Interviewer: The target is a ComF family protein from Psychromonas: MHCGCGLTASQDFCGECLQHHFDFQQLHAVASYQSPFPELIKQLKYNNQLLVADLLGLLLADSLKQRYNQQQLQIIDYLIPVPLHAKKQRTRGFNQTQLISNALTQNLPVKIAQKTIIRNKFTQAQEGLSRQQRAFNLNNAFSLSAEDKAALAGKYIVLLDDVVTTGATINSLCQCLLAAKVKRVDVWCICRTELQ

The starting design is an 87-residue minibinder: DKVEKILLFREYFFYLIVESNSKSRAKVFKRFFYKLLKNIIDEEDIEEISELFDALEKGENFEEVAKELSKAIDRVIKKYKKREEEE

Folding the sequences together gives this model.
Amino acid sequence: MHCGCGLTASQDFCGECLQHHFDFQQLHAVASYQSPFPELIKQLKYNNQLLVADLLGLLLADSLKQRYNQQQLQIIDYLIPVPLHAKKQRTRGFNQTQLISNALTQNLPVKIAQKTIIRNKFTQAQEGLSRQQRAFNLNNAFSLSAEDKAALAGKYIVLLDDVVTTGATINSLCQCLLAAKVKRVDVWCICRTELQ
Amino acid sequence: DKVEKILLFREYFFYLIVESNSKSRAKVFKRFFYKLLKNIIDEEDIEEISELFDALEKGENFEEVAKELSKAIDRVIKKYKKREEEE
Repeated sequence: MHCGCGLTASQDFCGECLQHHFDFQQLHAVASYQSPFPELIKQLKYNNQLLVADLLGLLLADSLKQRYNQQQLQIIDYLIPVPLHAKKQRTRGFNQTQLISNALTQNLPVKIAQKTIIRNKFTQAQEGLSRQQRAFNLNNAFSLSAEDKAALAGKYIVLLDDVVTTGATINSLCQCLLAAKVKRVDVWCICRTELQ
Repeated sequence: DKVEKILLFREYFFYLIVESNSKSRAKVFKRFFYKLLKNIIDEEDIEEISELFDALEKGENFEEVAKELSKAIDRVIKKYKKREEEE
């Protein structure tokens, strides 16, 4: 495993090698959070979201094909897009991680989990909260139904997000999945910030 | 809107290819080009731009090829702006 060095190329990270211990096994990013990626990711929230999702999905698929052979992809059971309001304020009616995931699966043989529901336990707006208050709220934001727990037990899961920052959202999801006896959780994203 | 899509393509090409000096993304961006513009611009423009992407992917004279590709995209933009003004 190697740390991200701010390269524009694809990057792999071990969850235990990172300075802040994470419960995922491996994270793959297309690039660090440097221009032009913040600008592209912002456009996912506006009128060009389908075009940007297609571009980002193509970039991610290409970067993943350089890291995984077909046998490695075949053992992945499900891709789960990170839920809309578990991370940051979103436009209602769509989830950009779902859009990127749809574009990715057009170019990579990986299945999106159809009925995986990760609930937000809190309905309060996140605006006005400090960073510490937001991180605390996220620790309890996710749950799985008994049906989803049974469907995911023993599975190799990949979480997909557009940007991984502190990793708090991802780690909360990982804890939820591992409590449901998921065998392995990896993370795919477009960008990460400095998680060192 | 056709012109708007070509303008977005140029903006993304500039940031992801030209400004980052990234030849590794040329192949991916060629596929994005087809997906976005194939049914919008004339076949001869598609062929010219596609050949320039192939040259860009090879990586020889990257800056020169990227400039020629930018110029080709600009010619297409001017062509389609003129067509819209005539409608």

Where do they meet?

Designer: Two binder helices cover a mostly helical target surface. Its nonpolar residues include Pro36, Phe37, Leu40, Leu51, Val52, Leu55, Leu58 and Leu59, bordered by polar ones such as Gln43, Asn48, Asp54 and Asp62. All structures and outcomes here are computed, not measured.

Interviewer: The first step is Y15M, in the binder's first helix, where Tyr15 rests against target Pro36. Is the variant predicted to bind more tightly than the starting design?

Designer: Yes, more tightly, so the swap is kept. Met15 still touches target Pro36 and also reaches Glu39 and Leu40, while binder Leu16 gains target Leu59. A flexible, nonpolar chain probably settles here more easily than a rigid ring.

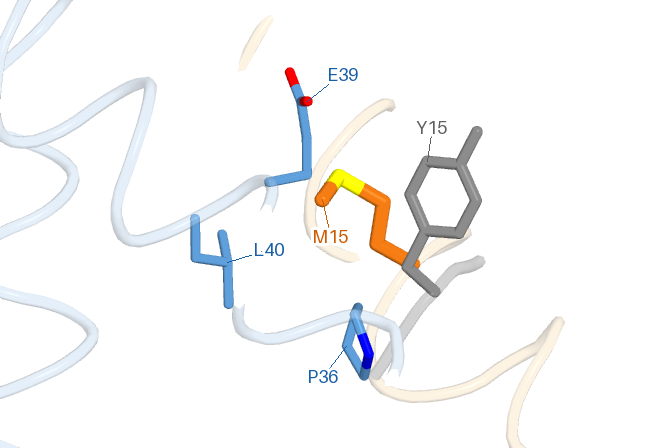
Y15M beside target Pro36, Glu39 and Leu40, with the old side chain gray, the new one orange and target residues blue. In every panel, a dashed line is a polar contact in that particular model; the description keeps to bonds found in a majority of the models.

Interviewer: Next come L16I, R31W, K35Y and L36M. Binder Leu16 touches target Pro36, Phe37, Leu40, Leu55 and Leu59. Binder Arg31 hydrogen-bonds to target Asn107 near Lys65, binder Lys35 bonds with target Asp54 and Gln106, and binder Leu36 meets target Leu51. Is predicted binding up, down or flat?

Designer: Far down, with no reliable placement of the binder. Losing the salt bridge to target Asp54 may contribute, but no single swap can be blamed.

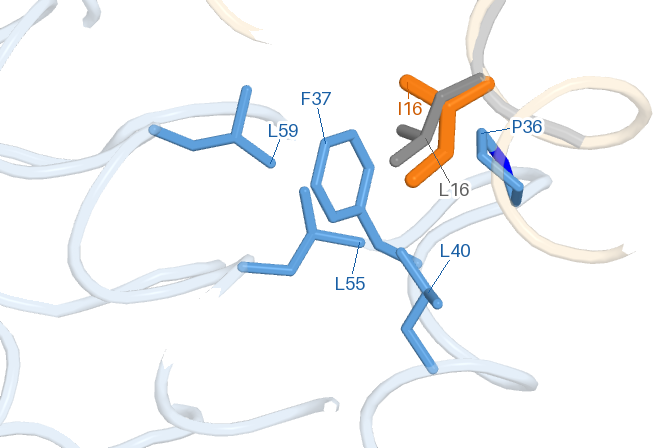
L16I overlaid near target Pro36, Phe37, Leu40, Leu55 and Leu59.

Interviewer: Now L8F, V28D, F32L and K35E. Binder Leu8 grazes target Asn48 and Leu51, and binder Val28 meets target Leu58, Leu59 and Asp62. Binder Phe32 covers target Leu55 and Leu58, and binder Lys35 has that salt bridge. Is this variant expected to bind worse?

Designer: Yes, far worse, and its position is uncertain. The new acids would sit near target Asp54 and Asp62, so repulsion is plausible, though the swaps' effects are entangled.

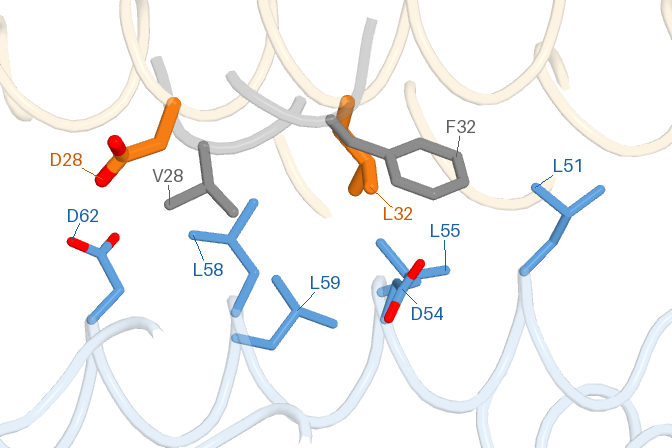
F32L and V28D with target Asp54, Leu55, Leu58, Leu59 and Asp62.

Interviewer: Take F32L alone, replacing the second helix's ring over target Leu55 and Leu58. Would it tighten or loosen the modelled grip?

Designer: Loosen it greatly. Leu32 touches both leucines, but binder Met15, Leu16 and Arg25 lose target Glu39, Leu59 and Phe37, respectively. The ring's bulk may help seat both helices.

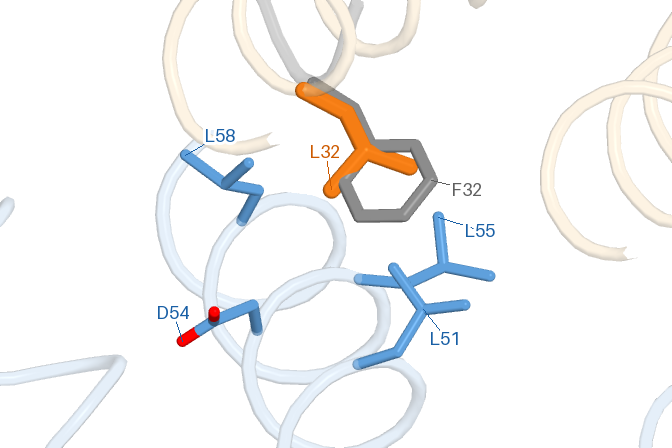
F32L with target Leu51, Asp54, Leu55 and Leu58.

Interviewer: This step combines Y12D, M15Y, S22K and F29L. Binder Tyr12 lies against target Leu40, Val52 and Leu55 and hydrogen-bonds to Gln43. Binder Met15 covers target Pro36, Glu39 and Leu40, binder Phe29 meets target Leu55, and the binder's loop residue Ser22 has no lasting contact. Does it bind more tightly than the best design so far?

Designer: No, much less tightly, by prediction. The binder shifts: its Asp12 only brushes target Pro36, its Leu29 grazes target Leu55, and its Tyr15 and Lys22 find no steady partner. Putting an acid where a ring covered nonpolar surface is a likely cause, though not an isolated one.

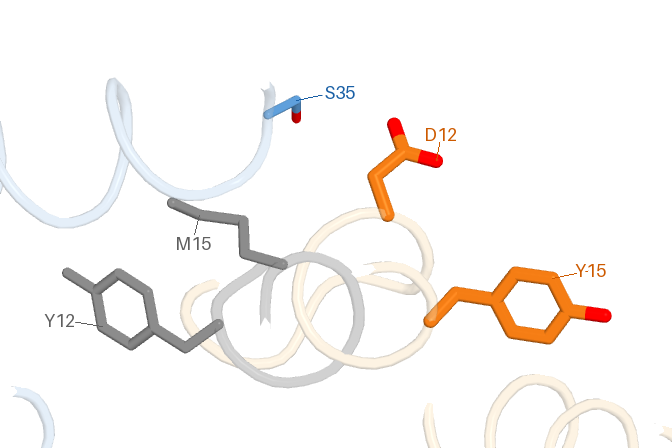
Y12D and M15Y overlaid near target Ser35.

Interviewer: F32I again replaces the ring on target Leu55 and Leu58. Up, down or flat for computed binding?

Designer: Sharply down, without a dependable bound structure. Isoleucine is nonpolar too, but it branches near the backbone and probably cannot reproduce the ring's shape.

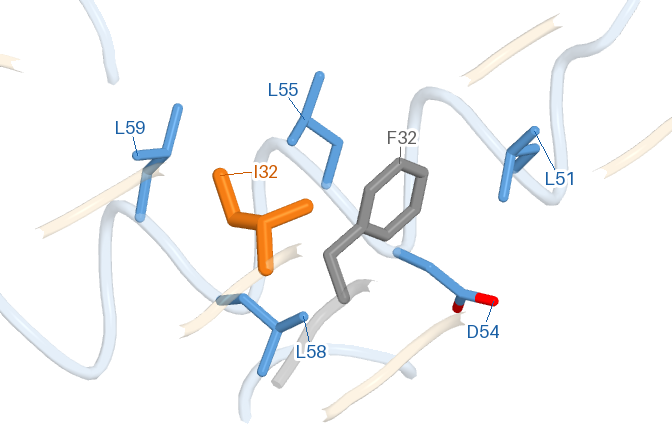
F32I with target Leu51, Asp54, Leu55, Leu58 and Leu59.

Interviewer: E11Y changes binder Glu11, which just reaches target Gln43. Is it going to bind worse?

Designer: Yes, worse, in the prediction. Tyr11 only skims target Glu39 and Gln43, so the ring seems to find little to cover at this polar edge.

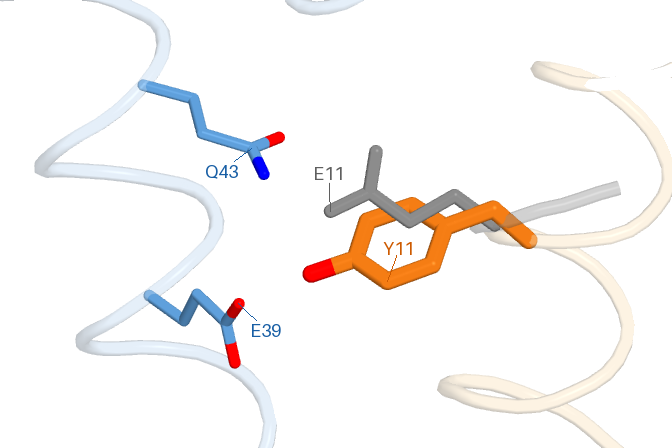
E11Y beside target Glu39 and Gln43.

Interviewer: M15K replaces the methionine on target Pro36, Glu39 and Leu40. Would the predicted grip tighten or loosen?

Designer: Loosen, by a lot. Of those partners, Lys15 retains only Pro36. Binder Tyr12 also loses its packing against target Gln43, and binder Leu16 leaves target Leu55 and Leu59. Flexibility alone seems insufficient, with a charged tip poorly suited to this patch.

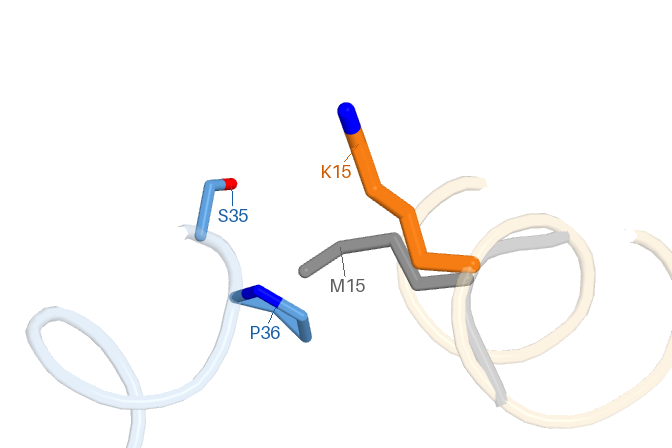
M15K overlaid near target Ser35 and Pro36.

Interviewer: V28D now comes alone, at the valine touching target Leu58, Leu59 and Asp62. Is it predicted to bind more tightly than the best design so far?

Designer: No, far less tightly, and no trustworthy arrangement emerges. The aspartate would probably give up water beside the leucines while facing another negative charge.

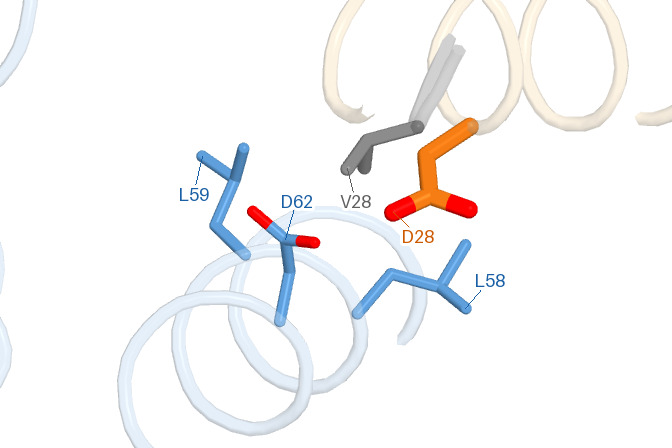
V28D with target Leu58, Leu59 and Asp62.

Interviewer: L8E changes the leucine grazing target Asn48 and Leu51. Is expected binding up, down or flat?

Designer: Down. Glu8 settles against target Leu51, but binder Leu16 loses target Phe37. Negative charge may be unwelcome here, since target Asp54 is a helical turn from Leu51.

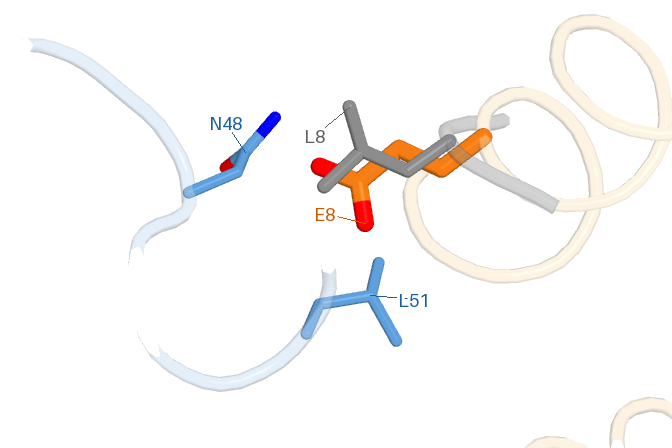
L8E beside target Asn48 and Leu51.

Interviewer: L8K replaces that same leucine, with its light touch on target Asn48 and Leu51. Is this variant expected to bind worse?

Designer: No, better, and it joins Y15M in the best design so far. Lys8 lies against both target residues. Since glutamate also reaches target Leu51, the difference may come from positive charge or from lysine's longer reach to target Asn48.

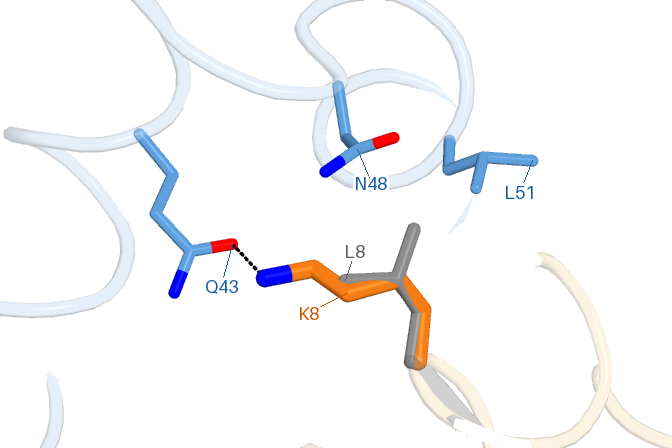
L8K beside target Gln43, Asn48 and Leu51.

Interviewer: With binder Lys8 in place, F32L returns, at the ring over target Leu55 and Leu58. Would it tighten or loosen the computed hold?

Designer: Loosen it. Leu32 keeps both and adds target Asp54, and binder Tyr12 gains target Leu51. Yet binder Met15 and Leu16 again lose target Glu39 and Leu59, suggesting that the ring influences how the other helix sits.

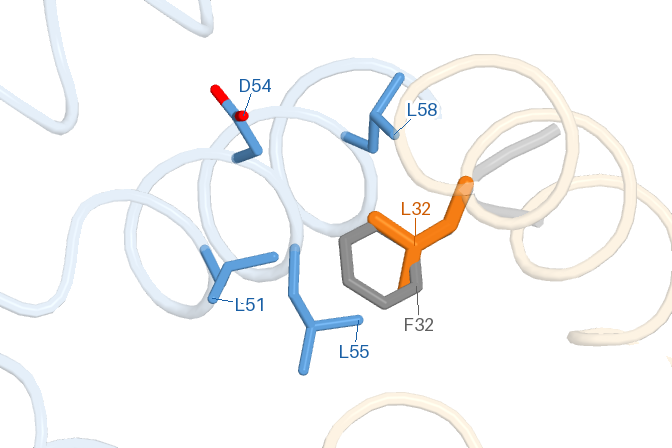
F32L among target Leu51, Asp54, Leu55 and Leu58.

Interviewer: Next are K8Q, Y12F, K23R and F29L. Binder Lys8 meets target Asn48 and Leu51, binder Tyr12 meets target Leu40, Gln43, Val52 and Leu55, and binder Phe29 shares that Leu55. Binder Lys23, in a loop, has no stable partner. Does the variant bind more tightly than the best design so far?

Designer: No, about as tightly, by prediction, so it is not kept. Gln8 hydrogen-bonds to target Asn48 and retains Leu51, while binder Phe12 trades target Gln43 for Leu51. Binder Leu29 only grazes target Leu55, and binder Arg23 stays free. Binder Phe32 gains target Asp54 as binder Leu16 loses target Pro36. Gains and losses may cancel, but the tyrosine hydroxyl appears dispensable in this combination.

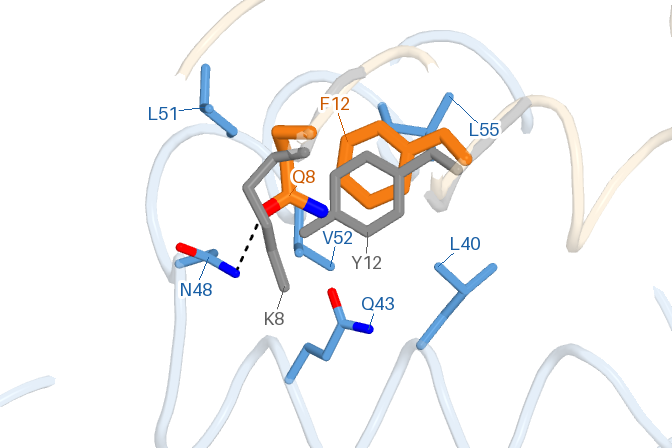
Y12F and K8Q with target Leu40, Gln43, Asn48, Leu51, Val52 and Leu55.

Interviewer: F32A puts a methyl group where the ring covers target Leu55 and Leu58. Modelled binding: up, down or flat?

Designer: Far down. Ala32 scarcely reaches either leucine, probably leaving a gap. Binder Tyr12 and Leu36 gain target Leu51 and Asp54, respectively, but binder Glu11 loses a hydrogen bond to target Gln43, and binder Met15 loses target Glu39.

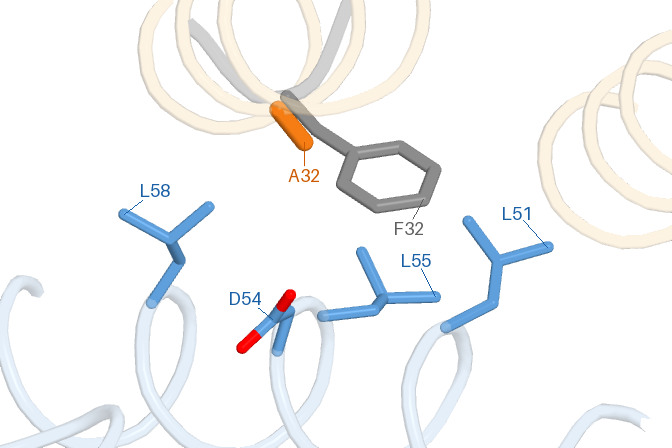
F32A with target Leu51, Asp54, Leu55 and Leu58.

Interviewer: Now E11Y, L16N, F29L and F32I. Binder Glu11 bonds to target Gln43, and binder Leu16 touches target Pro36, Leu40, Leu55 and Leu59. Both phenylalanines meet target Leu55, with binder Phe32 also on target Leu58. Is the variant predicted to bind worse?

Designer: Yes, much worse, with no convincing bound position. E11Y and F32I each hurt alone in an earlier design, and a polar asparagine facing nonpolar surface may add to the cost.

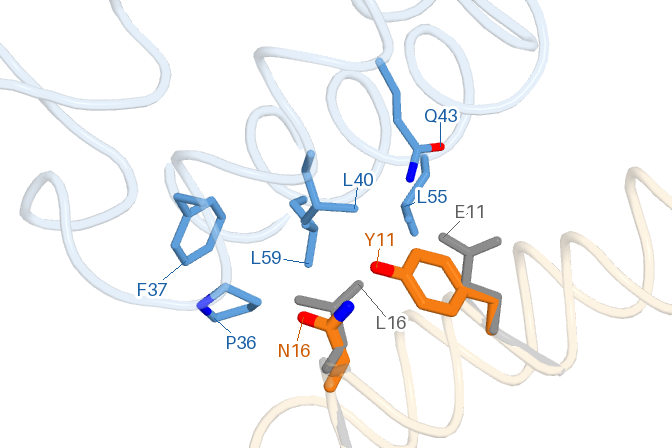
L16N and E11Y overlaid near target Pro36, Phe37, Leu40, Gln43, Leu55 and Leu59.

Interviewer: This step brings S24Q, R25Y, L36A and I40V. Binder Arg25 leans on target Phe37 and binder Leu36 on target Leu51, while the binder's loop residues Ser24 and Ile40 make no persistent contact. Would the expected grip tighten or loosen?

Designer: Tighten, and all four swaps carry forward. Tyr25 spans target Phe37 and Leu59. Binder Ala36 hardly reaches target Leu51, but binder Lys5, Tyr12 and Phe32 now touch it. The loop residues remain unengaged, and binder Glu11 loses its bond to target Gln43. The new ring may cover nonpolar surface while alanine lets other residues close in, but neither effect is isolated.

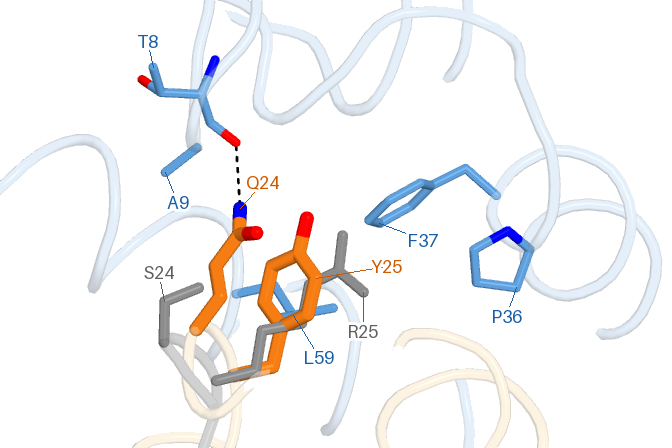
R25Y and S24Q with target Thr8, Ala9, Pro36, Phe37 and Leu59.

Interviewer: V28A shortens the valine against target Leu58, Leu59 and Asp62. Is it computed to bind more tightly than the best design so far?

Designer: No, about as tightly, so valine stays. Ala28 retains target Leu59 and Asp62, and the hydrogen bond to target Gln43 passes from binder Lys8 to Glu11. Set beside V28D, this suggests that avoiding an acid matters more than keeping valine's bulk.

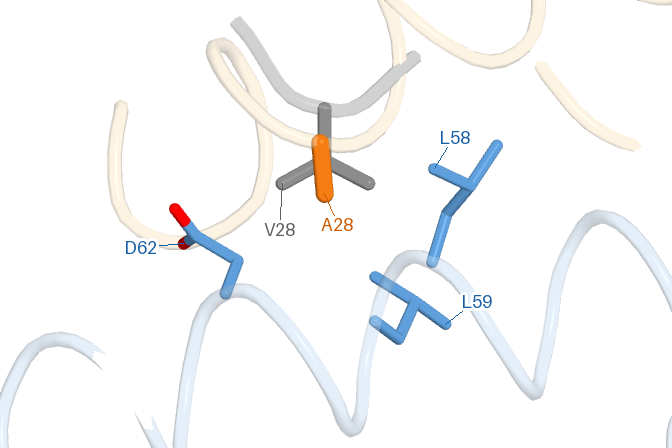
V28A with target Leu58, Leu59 and Asp62.

Interviewer: L16Y changes a leucine that now rests only on target Leu59. Up, down or flat for predicted binding?

Designer: Essentially flat, so leucine stays. Tyr16 adds target Pro36, Phe37 and Leu40, and binder Glu11 regains its bond to target Gln43. However, binder Lys5 loses target Leu51 and binder Phe32 loses target Asp54, which may offset the broader coverage.

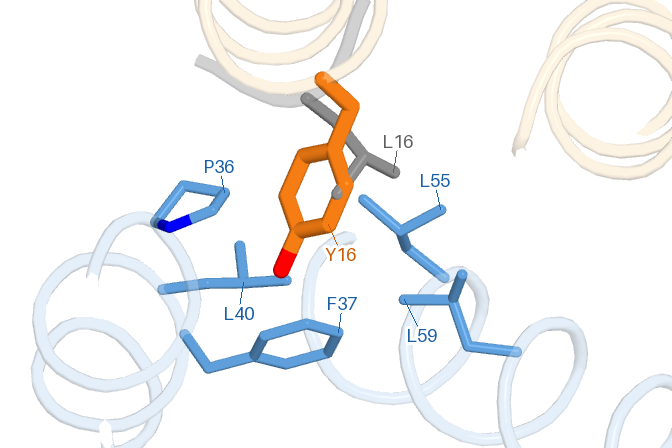
L16Y with target Pro36, Phe37, Leu40, Leu55 and Leu59.

Interviewer: Which design comes out best overall?

Designer: The one carrying L8K, Y15M, S24Q, R25Y, L36A and I40V, predicted to bind far better than the start, with a confidently modelled interface: DKVEKILKFREYFFMLIVESNSKQYAKVFKRFFYKALKNVIDEEDIEEISELFDALEKGENFEEVAKELSKAIDRVIKKYKKREEEE

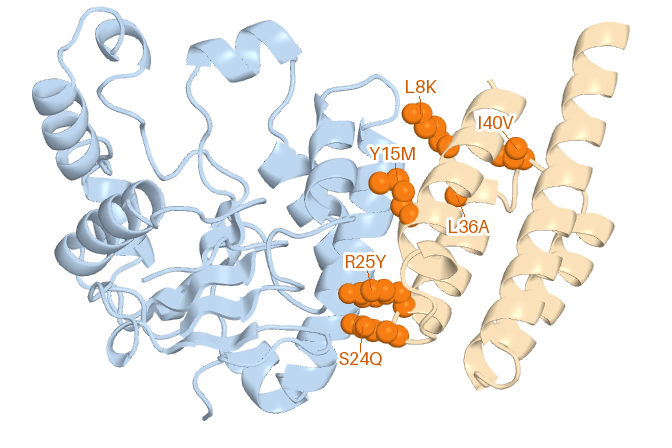
The whole final complex, with the target pale blue, the binder pale orange and side chains that differ from the start as orange spheres.

Interviewer: What does this target want from a binder?

Designer: The predictions favor a nonpolar face with polar edges. The clearest preference is binder Phe32 over target Leu55 and Leu58, where leucine, isoleucine and alanine all fall short. On the binder's first helix, they favor a ring at 12, flexible nonpolar methionine at 15, and leucine or tyrosine at 16. On its second, valine or alanine suits 28, Phe29 covers target Leu55, and Tyr25 reaches target Phe37 and Leu59, though its benefit appears only within a group of swaps.

At the edges, the favored design places binder Lys8 by target Gln43 and Asn48, and binder Lys35 by target Asp54 and Gln106. The predictions argue against acids at binder positions 8 and 28, and probably 12, as well as lysine at 15 and tyrosine at 11.